Designing a minibinder against a DUF3237 family protein

How can a small helical protein hold on to a surface that mixes oily and charged groups? The site on this target, a DUF3237 family protein from Eubacteriales, combines hydrophobic strand residues and proline-rich loops with arginines and glutamates. A binder must cover the nonpolar parts while leaving the polar groups access to partners or water.

Target sequence: MEQEVLVIQVTITGETRVRGGTGEAGMVAFTGVVDCPNFHGVILPGGVDTQRMTQGHLTLSARYMLEGTDRDGRPCRIFIENNGETDDPAAPMVTAPVLYTDSPALRWLETAALRGVLEPRPDGGVNIRIFAR

Starting binder, 83 residues: EDEFEELIRVFIRILRRAYRRSARRGGRYLSSFRFYLLVQFFVRFLRRNGFSEEEVREAVRRLREVYEELEEEEEEEEEEEEQ

Predicted complex (target, then binder):
């Protein structure tokens, strides 16, 4: 039923964190590449994932811009804001991405029901798989 | 059983090493996000090798205990340095 529409290969390039009395918060910088049938490109500078942990509840909220070419070979950008939360480290990290794009071929993703899944890589990076229904 | 216990000892060793490496690189602790990613690796390994969901849950419980111990040790070291 779900179609994989994007796979974003994220490399974490830095992070800053603070542990307070009621939880911890972090800001994670990253870069990355996308090489999938719908889109080929990179993550532009300036993206950030804000992370919070309170009482065993982890919240992720990332925002970033992709730049590259769509399946029709046209240059385009894709804005992504990806939010998720989890209480269970044994369960897959599932997210709810929202995106905007100036690609006519990809415009349908703006209104599609999107679901993201974070997949850790052995090198310490993360793959973000985005599915559409 | 003996297989499960050996794997848990390996996972704990990896977690302790990751924690120490993070602290040495100027971080004061291993973040909750990185801990969750590490647990995801271990859980996927256990499931792929046929361990039960109860064994997975037990592994997660033990790894959380170790993570909490490491956090307490780090807090104690900070307090001692401030004295």
């Amino acid at each position: 039923m779900e179609q994989e529409v994007l796979v974003i290969q994220v490399t974490i390039t830095g992070e800053t964190r603070v542990r307070g009395g009621t939880g911890e918060a972090g800001m994670v910088a990253f870069t990355g590449v996308v090489d999938c049938p719908n889109f080929h490109g990179v993550i532009l500078p300036g993206g950030v994932d804000t992370q919070r942990m309170t009482q065993g509840h982890l919240t992720l909220s990332a925002r970033y811009m992709l730049e590259g070419t769509d399946r029709d070979g046209r240059p385009c950008r894709i804005f992504i804001e990806n939010n998720g939360e989890t209480d269970d480290p044994a369960a897959p990290m599932v997210t709810a991405p929202v995106l905007y794009t100036d690609s006519p071929a990809l415009r349908w993703l703006e209104t599609a029901a999107l679901r993201g899944v974070l997949e850790p890589r052995p090198d310490g990076g993360v793959n973000i798989r985005i599915f559409a229904r | 059983e003996d297989e499960f216990e050996e794997l848990i000892r390996v996972f704990i060793r990896i977690l302790r090493r990751a924690y120490r490496r993070s602290a040495r690189r100027g971080g004061r602790y291993l973040s909750s996000f990185r801990f969750y990613l590490l647990v995801q690796f271990f859980v996927r390994f256990l499931r792929r090798n046929g361990f039960s969901e109860e064994e997975v849950r037990e592994a997660v419980r033990r790894l959380r205990e170790v993570y909490e111990e490491l956090e307490e040790e780090e807090e104690e070291e900070e307090e001692e340095e401030e004295q």

All structures and binding outcomes here are computed predictions, and none is an experimental measurement. Each step mutates the incumbent, meaning the best design so far, and is judged against it. Mutated residues always belong to the binder, and the partners they touch belong to the target.

Step 1. Problem: Binder Phe33 rests against target Gln51 and Leu60, while Tyr67 grazes Arg19. What happens on changing phenylalanine 33 to asparagine and tyrosine 67 to leucine? Solution: Predicted binding is sharply reduced, and the incumbent stays. The complex cannot be modelled reliably, so new contacts are unknown. Replacing a nonpolar ring with a small amide is the likelier cause, though neither mutation is tested alone.

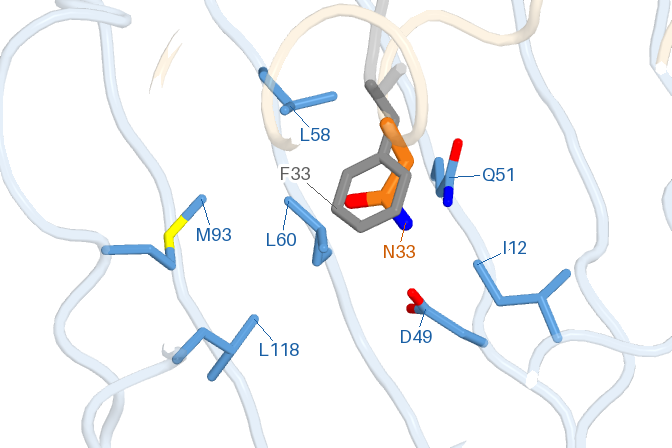
Phenylalanine 33 to asparagine near target Gln51, Leu58 and Leu60, with the old side chain gray, the new one orange and target residues blue. Dashes in these pictures mark polar contacts in a single prediction; the text goes by what most predictions agree on, which may be fewer bonds.

Step 2. Problem: Binder Arg57 forms a salt bridge with Asp88, and Val60 just reaches Pro89 and Ala90. How do arginine 57 to tyrosine and valine 60 to methionine fare? Solution: They are predicted to be harmless, but are not kept. Tyr57 hydrogen-bonds to Asp88 and lies against it and Ala90, while Met60 covers Pro89 and Ala90. Added packing may offset the lost charge pair.

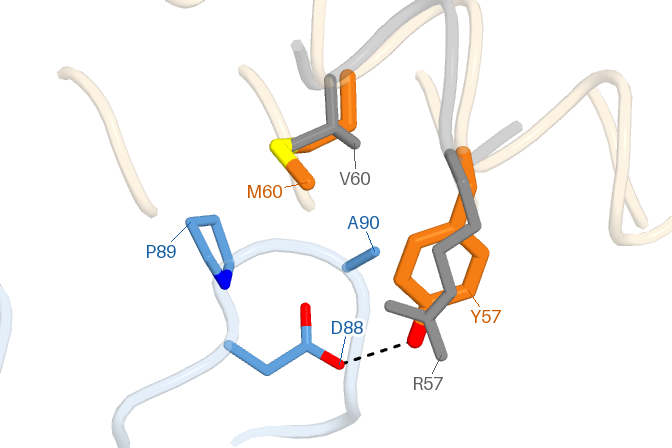
Arginine 57 to tyrosine and valine 60 to methionine, with target Asp88, Pro89 and Ala90.

Step 3. Problem: Binder Phe41 lies along Pro120, Arg121 and Pro122. What does phenylalanine 41 to leucine do? Solution: The predicted effect is positive, making this the incumbent. Leu41 touches the same residues. Elsewhere, binder Gln40 gains contact with Met93 but loses its hydrogen bond to the Pro89 backbone, and binder Arg57 loses its salt bridge. The contacts offer no clear explanation, although leucine may fit this stretch more comfortably than a rigid ring.

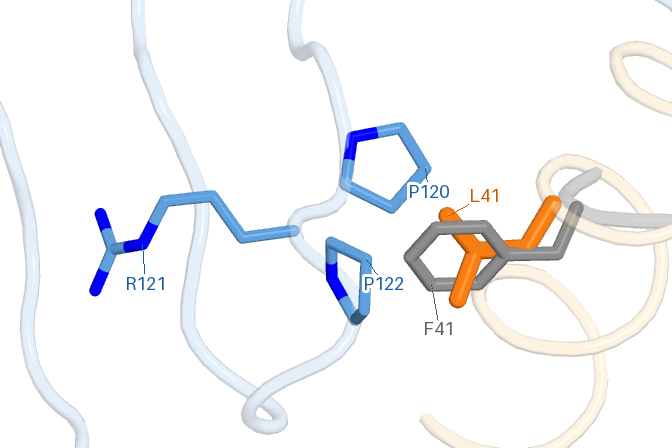
Phenylalanine 41 to leucine, with target Pro120, Arg121 and Pro122.

Step 4. Problem: Binder Tyr29 leans on Arg17 and Arg19, and Glu71 pairs with Arg19. Tyr36 spans Met53, Leu58, Thr86, Asp88, Pro89 and Met93 and hydrogen-bonds to the Gly56 backbone. What follows from tyrosine 29 to histidine, tyrosine 36 to methionine and glutamate 71 to aspartate? Solution: The variant outperforms in silico and becomes the incumbent. Met36 touches only Leu58, Thr86 and Pro89. Asp71 keeps the salt bridge, and Arg19 gains hydrogen bonds from binder His29, Tyr67 and the Leu30 backbone. This polar network or the slimmer residue at 36 could be responsible.

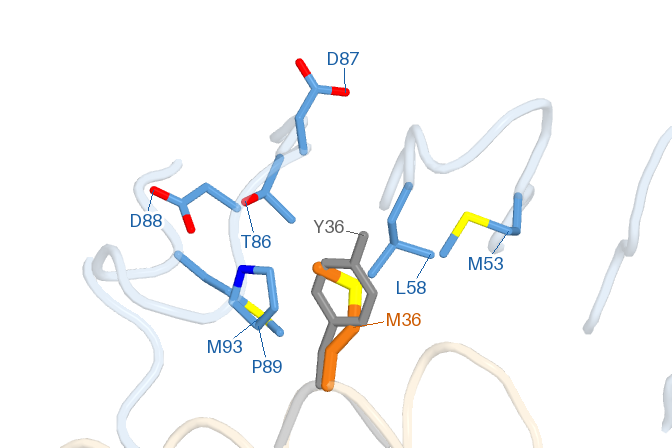
Tyrosine 36 to methionine, with target Met53, Leu58, Thr86, Pro89 and Met93.

Step 5. Problem: Binder Met36 meets Leu58, Thr86 and Pro89, and Leu41 covers Pro120 through Pro122. Arg44 pairs with Glu119 and hydrogen-bonds to the Pro120 backbone. What comes of methionine 36 to histidine, leucine 41 to valine and arginine 44 to serine? Solution: This is a poorer predicted binder and is set aside. His36 loses Thr86, Val41 reaches only Pro120, and Ser44 has no lasting partner. The shorter side chains probably leave too much of the target uncovered.

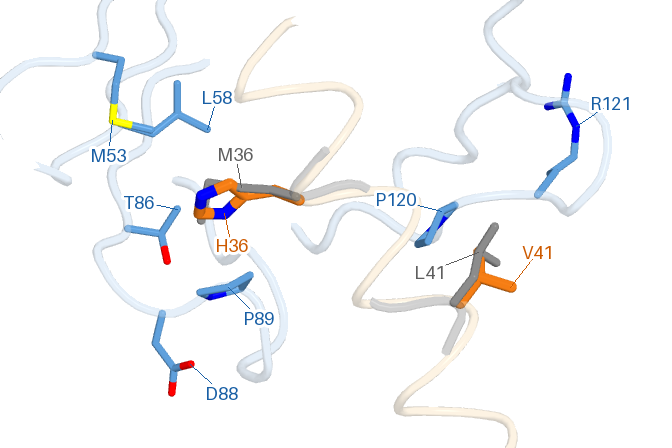
Methionine 36 to histidine and leucine 41 to valine, with target Leu58, Pro89 and Pro120.

Step 6. Problem: Binder Ser32 touches Met53 and hydrogen-bonds to Glu24 through both backbone and side chain. Leu37 meets Pro120 and Val126. What about serine 32 to phenylalanine and leucine 37 to methionine? Solution: Predicted binding is essentially unchanged, so the incumbent stands. Phe32 gives up Glu24 and spreads over Met53, Gly56 and Leu58, while Met37 retains only Pro120. The gains and losses may cancel.

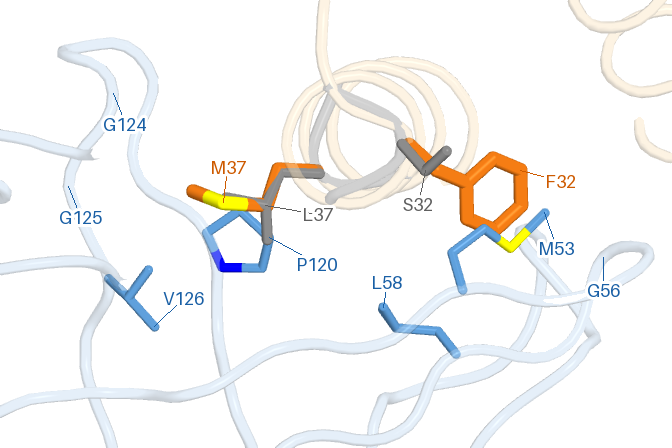
Serine 32 to phenylalanine and leucine 37 to methionine, with target Met53, Leu58, Pro120 and Val126.

Step 7. Problem: Binder Gln40 hydrogen-bonds to the Pro89 and Ala91 backbones and touches Met93 and Pro120. Leu41 covers Pro120 through Pro122, and Tyr67 hydrogen-bonds to Arg19. How do glutamine 40 to arginine, leucine 41 to glutamate and tyrosine 67 to arginine fare? Solution: They are predicted to be very harmful and are dropped. No dependable binding arrangement emerges. Charges pressed against prolines would be costly to strip of water, and Arg67 might repel target Arg19, but these causes cannot be separated.

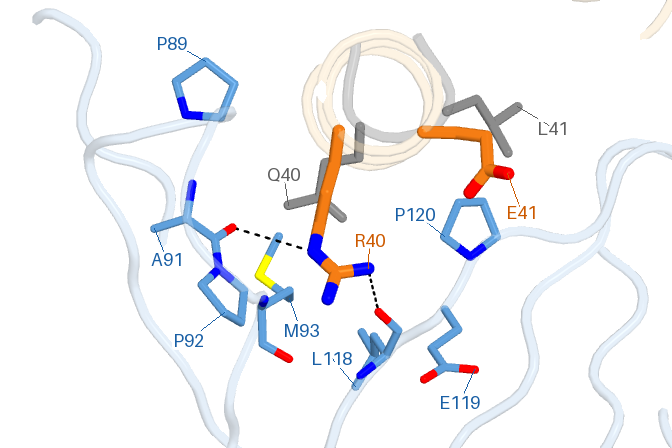
Glutamine 40 to arginine and leucine 41 to glutamate, with target Pro89, Ala91, Met93 and Pro120.

Step 8. Problem: Binder Leu41 lies along Pro120 through Pro122, and Arg44 holds Glu119 and the Pro120 backbone. What is the result of leucine 41 to phenylalanine and arginine 44 to alanine? Solution: The variant underperforms badly in silico, and the incumbent remains. Phe41 touches the prolines but misses Arg121, and Ala44 makes no persistent contact. Undoing step 3 probably explains part of the loss, and shortening residue 44 may add to it.

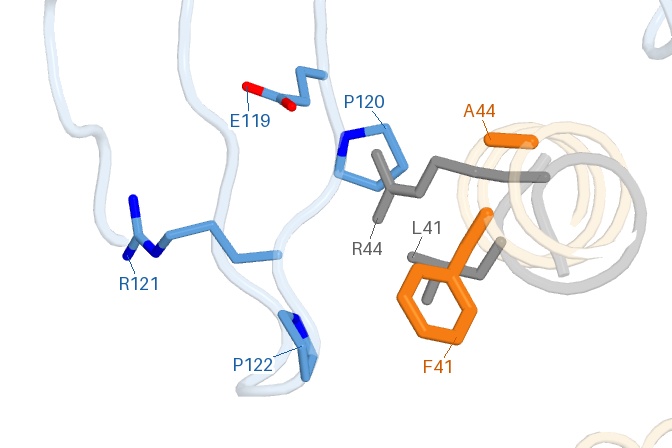
Leucine 41 to phenylalanine and arginine 44 to alanine, with target Glu119, Pro120, Arg121 and Pro122.

Step 9. Problem: Binder Ser32 hydrogen-bonds to Glu24 and touches Met53, while Val39 sits against Pro89. What do serine 32 to proline and valine 39 to leucine bring? Solution: Predicted binding is improved, and this becomes the incumbent. Pro32 nestles against Glu24 and Met53, Leu39 covers both Pro89 and Ala90, and binder His29 moves its hydrogen bond from Arg19 to Glu24. Proline may steady the start of the second helix, while leucine offers more reach and suits a helix better than valine. Either could account for the gain.

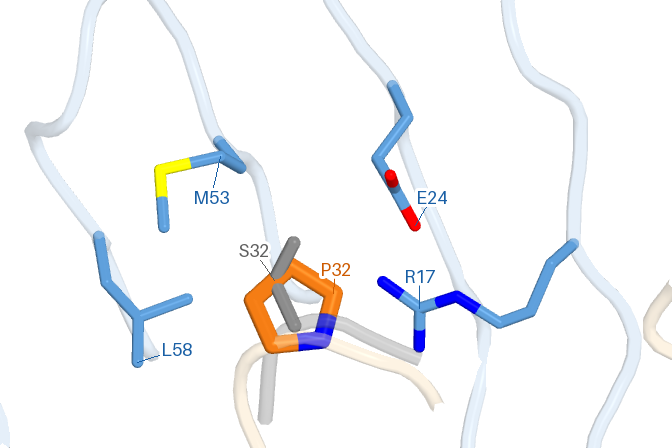
Serine 32 to proline, with target Arg17, Glu24, Met53 and Leu58.

Step 10. Problem: Binder Ile12, in the first helix, has no regular partner on the target. Does isoleucine 12 to lysine matter? Solution: The predicted effect is neutral, and the mutation is not kept. Lys12 also stays clear of the target, which probably explains the tolerance.

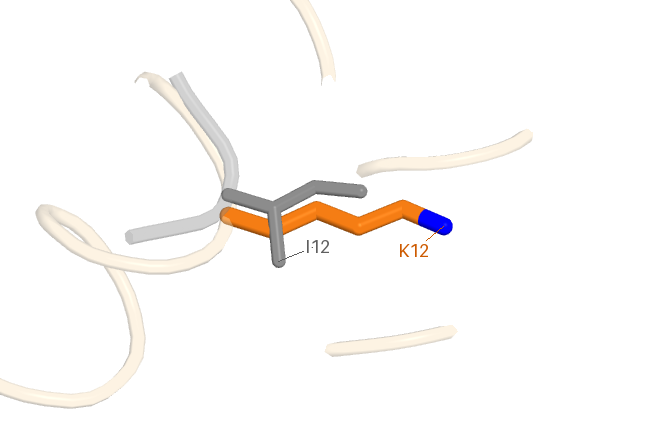
Isoleucine 12 to lysine, with no target residue near enough to draw.

Step 11. Problem: Binder Glu6, Phe45 and Glu54, one in each helix, make no sustained target contact. What happens with glutamate 6 to arginine, phenylalanine 45 to threonine and glutamate 54 to alanine? Solution: The set is predicted to be harmless, leaving the incumbent in place. None of the replacements engages the target, so their charge and size seem to matter little to the interface.

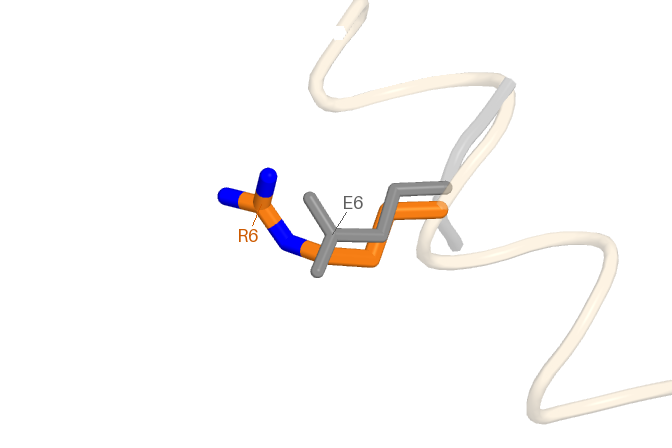
Glutamate 6 to arginine, with no target residue within drawing range.

Step 12. Problem: Binder Arg47 initially hydrogen-bonded to the Ala90 backbone but has no stable partner in the incumbent. What does arginine 47 to glutamate do? Solution: Predicted binding stays about level, and the mutation is left behind. Glu47 finds no partner either, and binder Arg44 loses its hydrogen bond to the Pro120 backbone. That bond appears dispensable here.

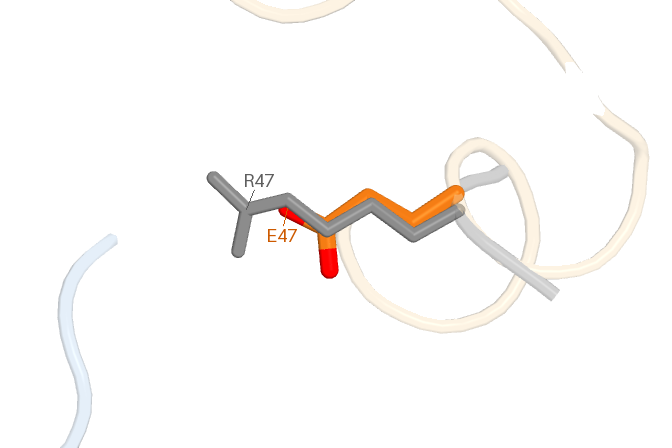
Arginine 47 to glutamate, with no target residue close enough to show.

Step 13. Problem: Binder His29 touches Arg19 and hydrogen-bonds to Glu24, Met36 now rests on Pro89 and Met93, and Arg44 holds Glu119 and Pro120. How do histidine 29 to phenylalanine, methionine 36 to tyrosine and arginine 44 to glutamine fare? Solution: The predicted effect is negative, so the incumbent stays. Phe29 keeps only Arg19, and Gln44 merely brushes Pro120. Tyr36 regains broad contact, including its bond to the Gly56 backbone, but binder Leu39 and Gln40 lose Ala90. The ring may unsettle its neighbours, or the lost polar interactions may outweigh its gains.

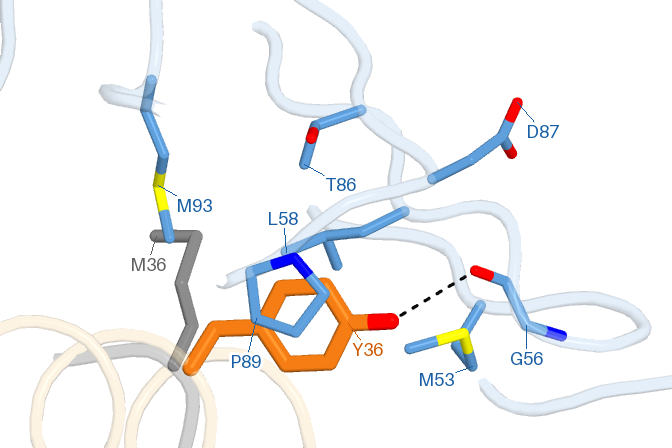
Methionine 36 to tyrosine, with target Met53, Gly56, Leu58, Thr86, Pro89 and Met93.

Step 14. Problem: Binder Gly27, in a loop, has no consistent target contact, while Arg44 pairs with Glu119 and bonds to the Pro120 backbone. What follows from glycine 27 to glutamine and arginine 44 to methionine? Solution: The pair performs about equally in silico and is not adopted. Gln27 touches Glu15 and hydrogen-bonds to its backbone, and Met44 lies against Pro120. The salt bridge therefore seems replaceable, whether by methionine's packing or by compensation from Gln27.

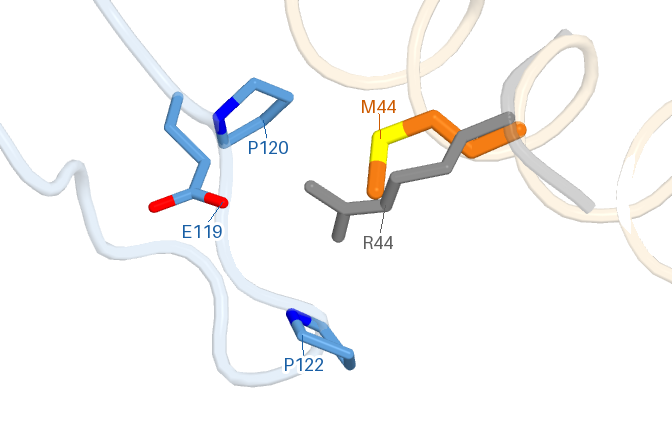
Arginine 44 to methionine, with target Glu119, Pro120 and Pro122.

Step 15. Problem: Binder Arg64 leans against Pro89. What is the effect of arginine 64 to leucine? Solution: Predicted binding is practically unchanged, and the incumbent holds. Leu64 only skims Pro89, while binder His29 gains a hydrogen bond to Arg19 and Phe33 reaches Leu118. The contact from position 64 probably contributes little.

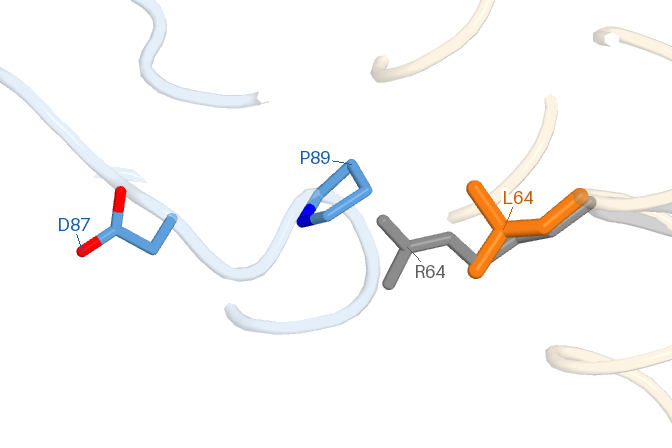
Arginine 64 to leucine, with target Asp87 and Pro89.

Step 16. Problem: Binder Met36 touches Pro89 and Met93, Leu37 meets Pro120 and Val126, and Val43 grazes Ala90. What comes of methionine 36 to phenylalanine, leucine 37 to methionine and valine 43 to isoleucine? Solution: They are predicted to be harmful and are discarded. Phe36 adds Met53, Leu58 and Thr86, Met37 adds Met93, and Ile43 settles on Ala90. However, binder Leu39, Gln40 and Val60 all lose their packing against Ala90. The extra bulk may shift how the helix sits against that loop.

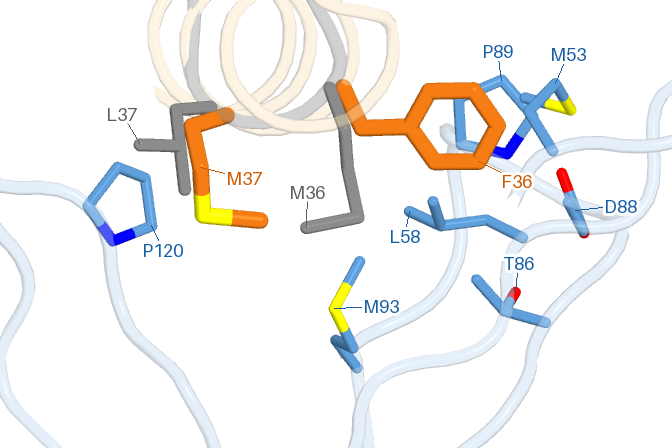
Methionine 36 to phenylalanine and leucine 37 to methionine, with target Leu58, Pro89, Met93 and Pro120.

Step 17. Problem: Binder Pro32 sits against Glu24 and Met53. Gln40 hydrogen-bonds to the Pro89 and Ala91 backbones and touches Ala90 and Pro120. What about proline 32 to arginine and glutamine 40 to methionine? Solution: The result is a poorer predicted binder, which is not kept. Arg32 retains Met53 but brings its positive charge close to target Arg19. Met40 touches Pro89, Met93 and Pro120 but cannot replace the amide's hydrogen bonds. Repulsion and unsatisfied backbone groups are both plausible causes.

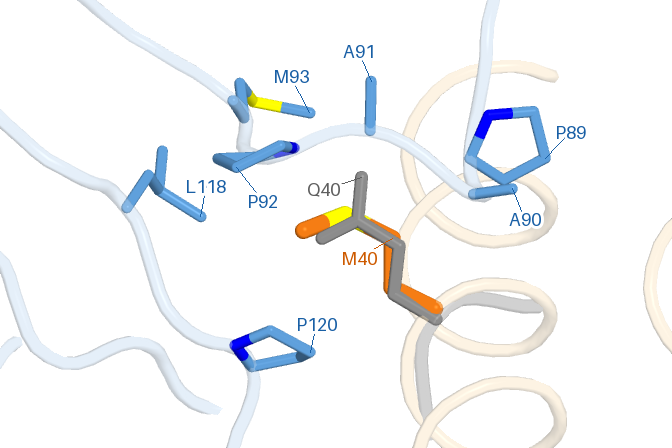
Glutamine 40 to methionine, with target Pro89, Ala90, Ala91, Met93 and Pro120.

Step 18. Problem: Binder Arg20 has no regular target partner, Met36 touches Pro89 and Met93, and Leu39 covers Pro89 and Ala90. How do arginine 20 to aspartate, methionine 36 to leucine and leucine 39 to isoleucine fare? Solution: Predicted binding is reduced, and the incumbent remains. Asp20 stays off the target, and Leu36 keeps methionine's partners. Ile39 loses its packing against Ala90, as do binder Gln40 and Val60. Branching close to the backbone at 39 may spoil the fit, though aspartate could also weaken the first helix.

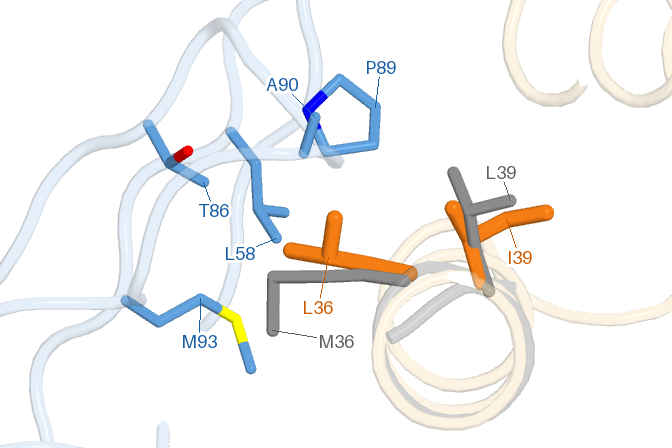
Methionine 36 to leucine and leucine 39 to isoleucine, with target Leu58, Pro89, Ala90 and Met93.

The best design overall is the incumbent from step 9, a far better predicted binder than the start. It carries His29, Pro32, Met36, Leu39, Leu41 and Asp71 from steps 3, 4 and 9.

Final binder: EDEFEELIRVFIRILRRAYRRSARRGGRHLSPFRFMLLLQLFVRFLRRNGFSEEEVREAVRRLREVYEELDEEEEEEEEEEEQ

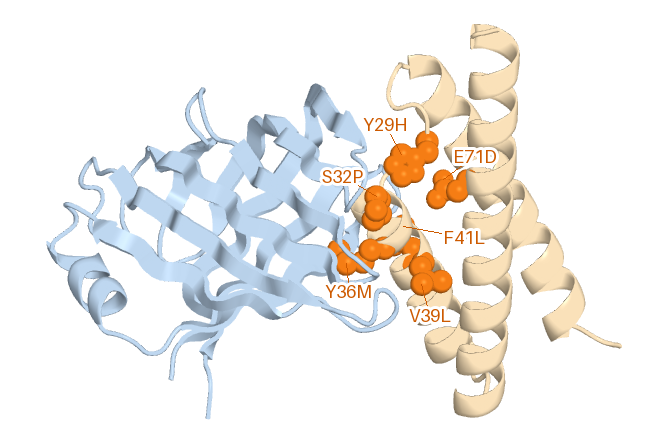
The whole final complex, with the target pale blue, the binder pale orange and side chains that differ from the start as orange spheres.

What does this target want from a binder? The predictions favor an interface carried by the second helix, with moderately sized nonpolar side chains facing the target's prolines. Leucine at binder position 41, against Pro120 through Pro122, is the only gain shown by a lone mutation. The other preferences rest on grouped mutations: proline at 32 against Glu24 and Met53, methionine at 36 against Pro89 and Met93, and leucine at 39 over Pro89 and Ala90. Binder Phe33, against Gln51 and Leu60, and Leu37, against Pro120 and Val126, complete the nonpolar face.

Among polar groups, the predictions favor keeping binder Gln40 for the Pro89 and Ala91 backbones and His29 beside Arg19 and Glu24. Binder Arg34 pairs with Glu15 and Glu75 with Arg19, though neither is tested. At 44, arginine or methionine is tolerated, while variants with alanine, serine or glutamine fare worse.

The predictions argue against a small polar residue at binder position 33, charges at 40 and 41, and positive charge near target Arg19. They also discourage large rings at 36 and 41, since touching more of this target does not ensure better predicted binding.